# A nanobody against an actinomycete transcriptional regulator

The target was a transcriptional regulator from Actinomycetes, possibly just one domain of the protein. The site comprised a short loop and the helices and strands around it.

Target sequence: MTTSGRPLKDILPNVIHSPIRLSILGVLNQVDQIYFSDLKGLIGVSDAELSRQLRVLEQDHIVAISKRRENRKSVTVVSLTEDGRSRFEDYLSELNTIVNGRL

Starting nanobody: QVQLQESGGGLVQAGGSLRLSCAASGRTFSINAMGWFRQAPGKEREFVAAVKFNRGKTYYADSVKGRFTISRDNAKNTVFLQMNSLKPEDTAVYYCAGARLGPSKKKEEEFDYWGKGTQVTVSS

All structures and binding changes were computed by a prediction model, and none was measured experimentally. Residues are numbered sequentially along each chain, without an antibody numbering scheme. Every mutation was in the binder, and each design was compared with the parent sequence, the best one up to that point.

## Around the target's Asp32 and Tyr35

The first design carried Phe53Asn in CDR2, where phenylalanine had only grazed the target's Asp32. Here the mutation lowered predicted binding sharply. No reliable pose emerged, and so faint a contact did not explain the loss; Phe53 may have supported its own loop.

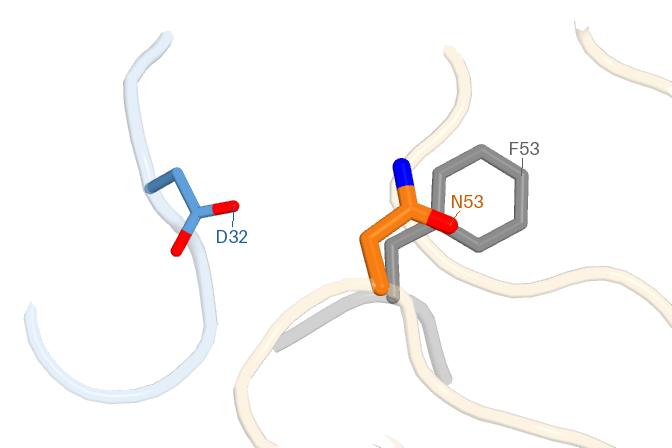
Phe53Asn near the target's Asp32, with the old side chain gray, the new one orange and target residues blue. Dashes in these pictures mark polar contacts in a single prediction; the text goes by what most predictions agree on, which may be fewer bonds.

Ser30Tyr replaced a CDR1 serine that lay against the target's Tyr35 and hydrogen-bonded to Asp38. It rendered the binder far less sticky in the model, which could not place it confidently. A ring was probably too bulky for this spot.

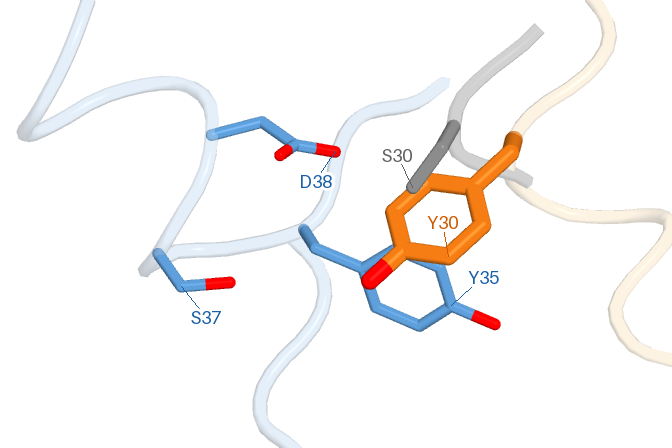
Ser30Tyr beside the target's Tyr35, Ser37 and Asp38.

Arg27Met came paired with Phe53Arg. In CDR1, Arg27 had rested on the target's Tyr35 and hydrogen-bonded to Ser37, while Phe53 had brushed Asp32. According to the model, the pair greatly decreased binding. The pose was uncertain, and losing Phe53 again could have been enough.

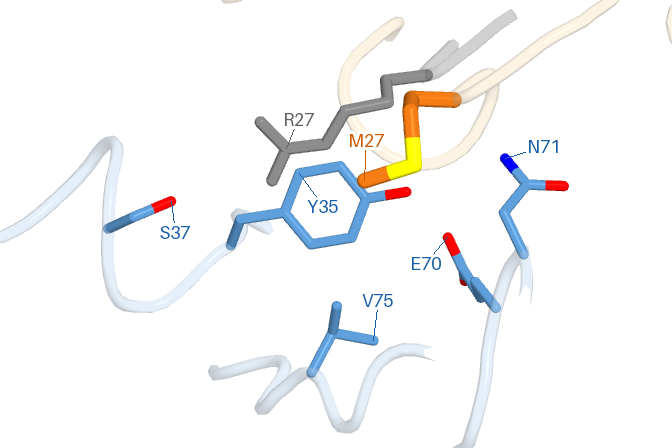
Arg27Met near the target's Tyr35 and Ser37.

Phe53Leu and Arg100Glu changed the residue grazing Asp32 and a CDR3 arginine lying against the target's Asp38. This design was predicted to bind much more loosely, with no dependable pose. Glutamate may have repelled Asp38, although the loss of Phe53 was an equally plausible cause.

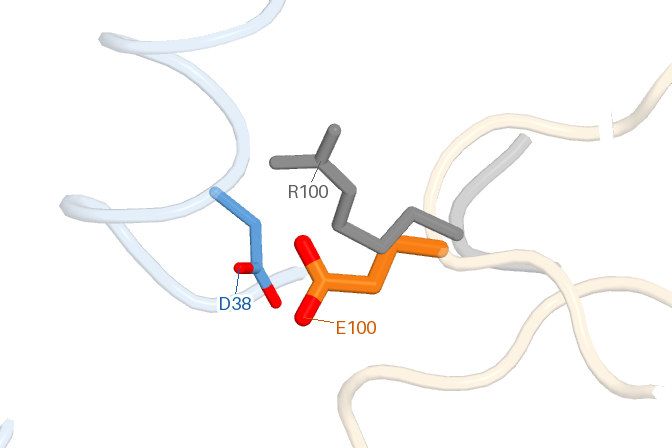
Arg100Glu near the target's Asp38, with the variant laid onto the earlier design's pose.

Phe29Trp enlarged a CDR1 ring nestled among the target's Gln33, Tyr35, Arg68 and Val77. Against the parent sequence, its predicted binding was judged worse. The model found no convincing placement, perhaps because tryptophan exceeded the available room.

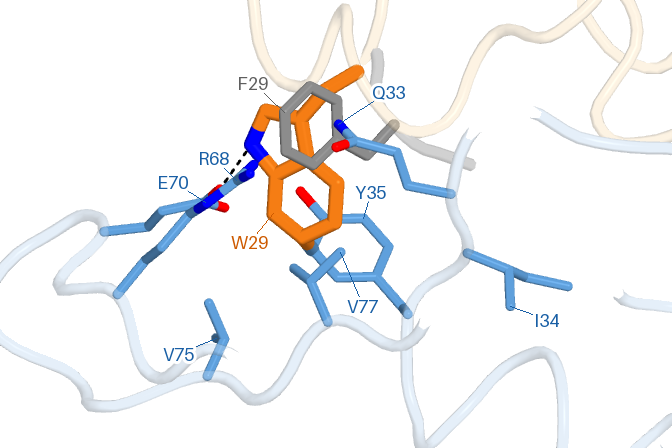
Phe29Trp among the target's Gln33, Tyr35, Arg68 and Val77.

## Asp38 and the helices flanking the loop

Arg100Gln removed the positive charge resting against the target's Asp38. Predicted affinity stayed about level, and the parent sequence was retained. Glutamine hydrogen-bonded to Asp38 and also touched Leu42, but the binder's Lys52 lost its bond to Gln30 and its Leu101 left Val27. Apparently the charge was dispensable.

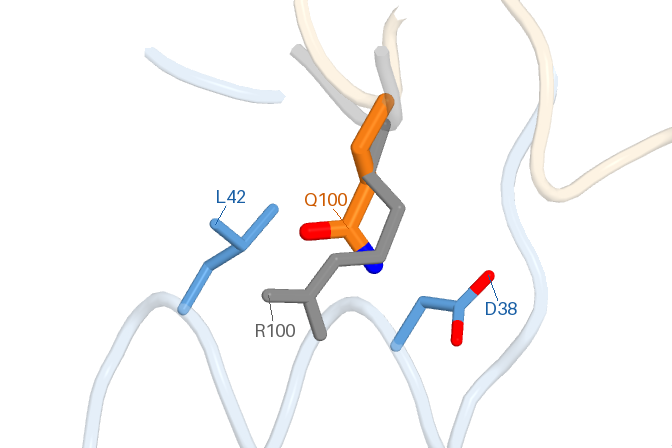
Arg100Gln beside the target's Asp38 and Leu42.

Ser30Met and Arg55Leu replaced the serine bonded to Asp38 and a CDR2 arginine that formed a salt bridge with the target's Glu89, close to the like-charged Arg85. Here computed binding fell steeply, leaving no trustworthy pose. Both mutations removed polar interactions, so either might have been responsible.

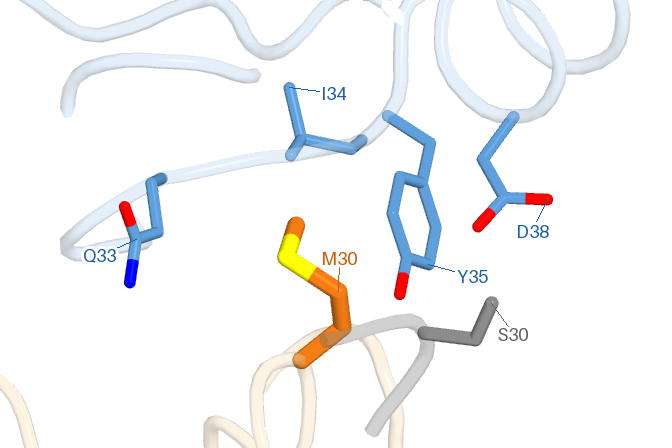
Ser30Met near the target's Tyr35 and Asp38.

Asn54His was combined with Arg100Ile. In CDR2, Asn54 had touched the target's Gln30 and Val31 and hydrogen-bonded to Asp32, while Arg100 had lain against Asp38. The pair made the modelled binder stickier, and this design became the parent sequence.

His54 kept the asparagine's contacts and added packing and a hydrogen bond with the target's Arg85, while Ile100 rested on Ile34 and Asp38. The binder's Ser30 and Asn32 gained bonds to the backbone of Tyr35 and Gln33, respectively, though Lys52 lost its bond to Gln30. Histidine can both donate and accept hydrogen bonds, which plausibly suited a place between an acid and a base, and isoleucine offered Ile34 a nonpolar partner. Neither mutation could be credited alone.

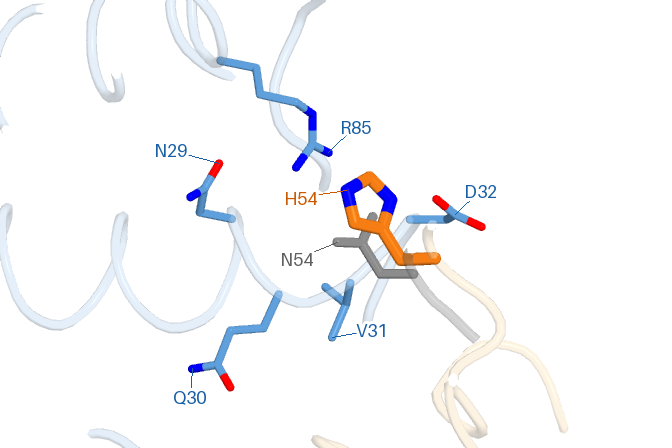
Asn54His among the target's Gln30, Val31, Asp32 and Arg85.

Ser30Leu and Leu101Ser altered the serine now bonded to both Asp38 and the Tyr35 backbone, and a CDR3 leucine touching the target's Gln30 and Leu42. The model indicated a large decrease in binding and offered no firm pose. Losing either the hydroxyl or the nonpolar packing could have accounted for it.

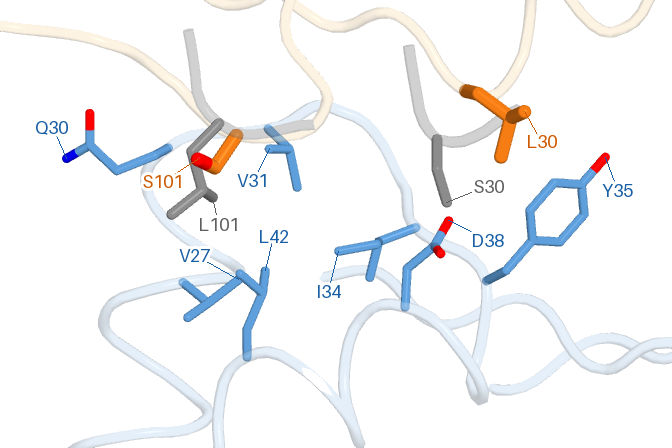
Ser30Leu and Leu101Ser near the target's Gln30, Tyr35, Asp38 and Leu42.

Asn32Phe accompanied Ile100Leu. The binder's Asn32 had touched Val31 and bonded to the backbone of the target's Asp32 and Gln33, while Ile100 had met Ile34 and Asp38. This design was expected to bind more loosely.

Phe32 only skimmed Gln30 and Val31, and Leu100 made no lasting contact. The binder's Phe29 and Ser30 also lost some packing. New interactions, from His54 to the target's Asn29 and from the binder's Arg72 to Asp32, apparently failed to compensate for a looser hold on the target loop.

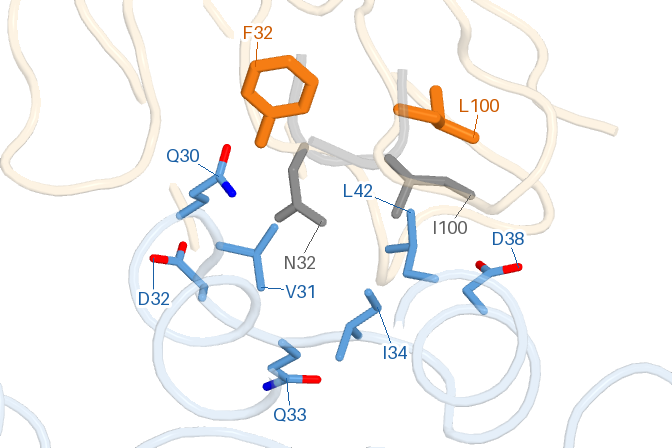
Asn32Phe and Ile100Leu near the target's Val31, Gln33, Ile34 and Asp38.

Ile100Asn and Leu101Val changed the CDR3 pair that covered the target's Ile34 and Asp38, and Gln30 and Leu42, respectively. Predicted binding was rated below that of the parent sequence. Asn100 made only glancing contacts, and Val101 kept Gln30 but missed Leu42. The binder's Lys52 regained its bond to Gln30, but Ser30 and Asn32 lost their bonds to the Tyr35 and Gln33 backbone. Reduced nonpolar coverage may have unsettled CDR1.

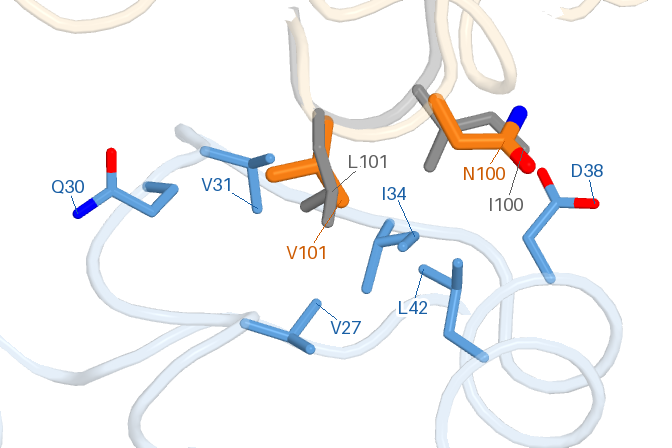
Ile100Asn and Leu101Val near the target's Gln30, Ile34, Asp38 and Leu42.

Ser30Asn and Phe53Asp replaced the serine bonded to Tyr35 and Asp38 and the ring at the edge of Asp32. The result was a large loss of predicted affinity, with the pose unresolved. Both positions had figured in earlier losses, so the cause remained ambiguous.

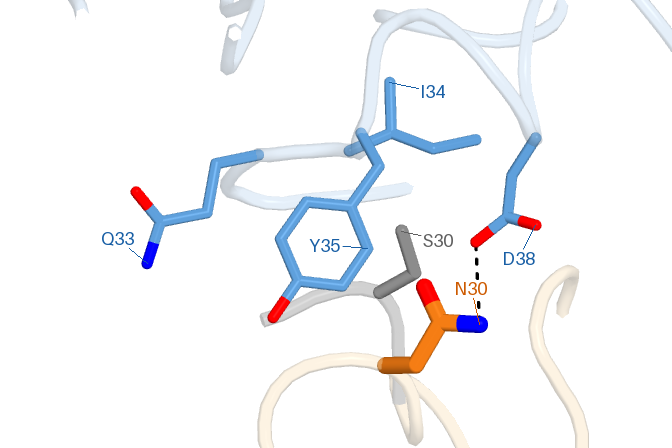
Ser30Asn beside the target's Tyr35 and Asp38.

## Tyr35 and the adjoining strands

Phe29Leu and Ser30Tyr changed the ring lying among Gln33, Tyr35, Arg68 and Val77, and the serine bonded to Tyr35 and Asp38. Here predicted binding dropped sharply, and no credible pose remained. Ser30Tyr alone had done the same, so little could be inferred about leucine.

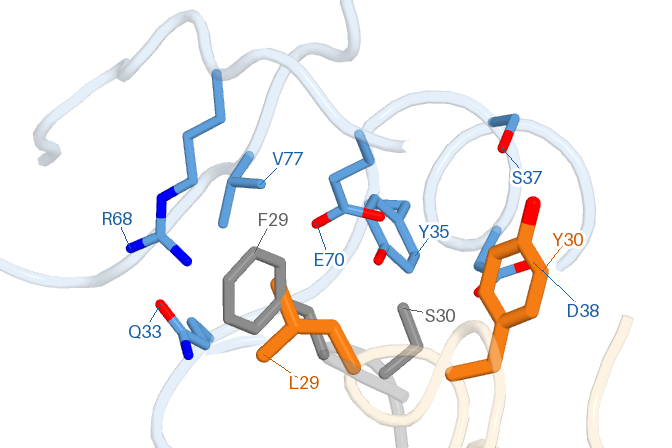
Phe29Leu and Ser30Tyr near the target's Tyr35, Asp38, Arg68 and Val77.

Arg27Met, now on its own, replaced the arginine that lay on Tyr35 and bonded to Ser37. It left the binder stickier in the model and was carried forward. Methionine kept the Tyr35 packing, and the backbone of the binder's Phe29 gained a hydrogen bond to Tyr35. Shedding the bulky charged group may have let CDR1 settle closer. The result also suggested that Phe53Arg had caused the earlier paired loss, although the parent sequence had since changed.

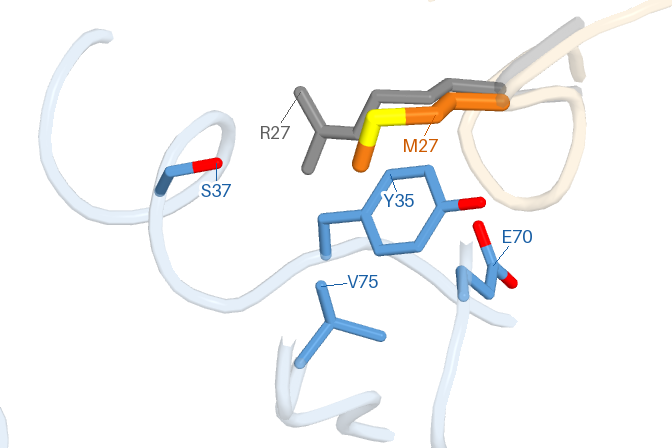
Arg27Met near the target's Tyr35 and Ser37.

Met27Ala and Phe29Ser shrank two CDR1 side chains. Met27 had rested on Tyr35, and Phe29 had contacted the target's Gln33, Tyr35, Arg68, Glu70 and Val77. According to the model, binding increased, and this design became the parent sequence.

Both new residues still touched Tyr35, and Ser29 kept the backbone bond while adding hydrogen bonds to Arg68 and Glu70. A hydroxyl may have suited these charged strand residues better than a ring did, though the two mutations were not tested separately.

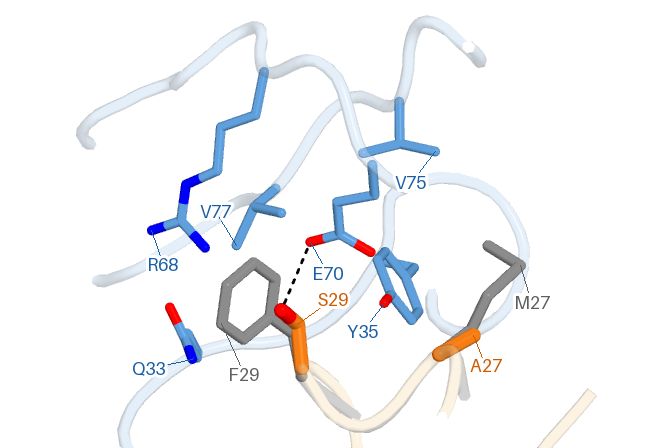
Met27Ala and Phe29Ser near the target's Tyr35, Arg68 and Glu70.

Ser29Leu and Asn32Pro replaced the serine bonded to Arg68 and Glu70 and the asparagine bonded to the target loop's backbone. The design was computed to bind far more loosely and could not be positioned reliably. Neither new side chain could hydrogen-bond, and proline may also have distorted CDR1.

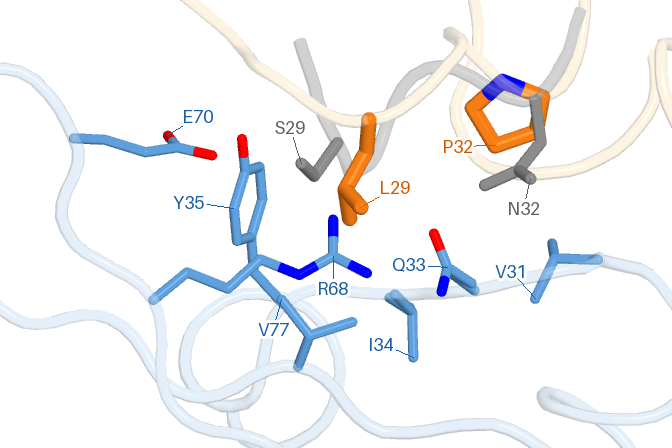
Ser29Leu and Asn32Pro near the target's Val31, Gln33, Tyr35, Arg68 and Glu70.

Ser30Asn and Leu101Arg changed the serine tucked against Ile34, Tyr35 and Asp38, and the leucine resting on Leu42. Predicted binding was judged much worse than the parent sequence's, with no secure pose. Crowding at position 30 or a charge beside Leu42 could have been the cause.

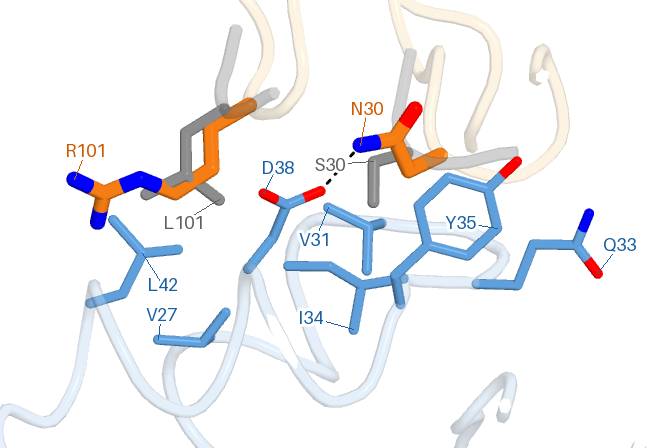
Ser30Asn and Leu101Arg near the target's Tyr35, Asp38 and Leu42.

## The interface as a whole

The best design carried Arg27Ala, Phe29Ser, Asn54His and Arg100Ile. It was predicted to bind far better than the starting nanobody, with moderate confidence in its interface.

Final sequence: QVQLQESGGGLVQAGGSLRLSCAASGATSSINAMGWFRQAPGKEREFVAAVKFHRGKTYYADSVKGRFTISRDNAKNTVFLQMNSLKPEDTAVYYCAGAILGPSKKKEEEFDYWGKGTQVTVSS

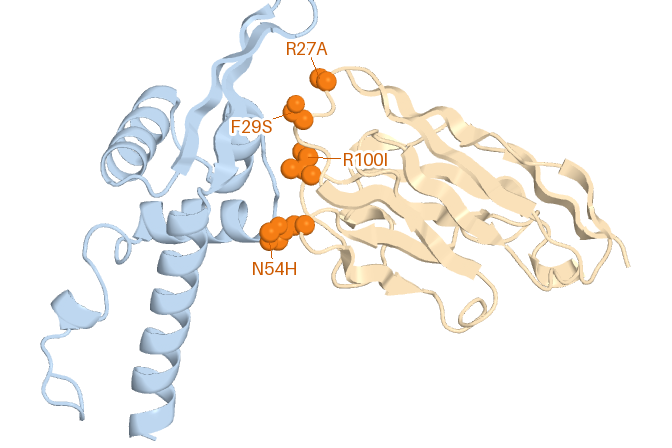
The whole final complex, with the target pale blue, the binder pale orange and side chains that differ from the start as orange spheres.

The predictions favored a compact CDR1 hydrogen-bonded along the target loop: an uncharged residue at binder position 27 against Tyr35, Ser29 facing Arg68 and Glu70, Ser30 holding Tyr35 and Asp38, and Asn32 meeting the backbone. In CDR2 they favored His54 between the target's Asp32 and Arg85, and Arg55 paired with Glu89. In CDR3 they favored nonpolar Ile100 and Leu101 against Ile34 and Leu42. Several of these preferences rested on paired mutations.

The predictions argued against tryptophan at binder position 29, anything larger than serine at 30, and replacing Phe53, which seemed to matter despite scarcely contacting the target.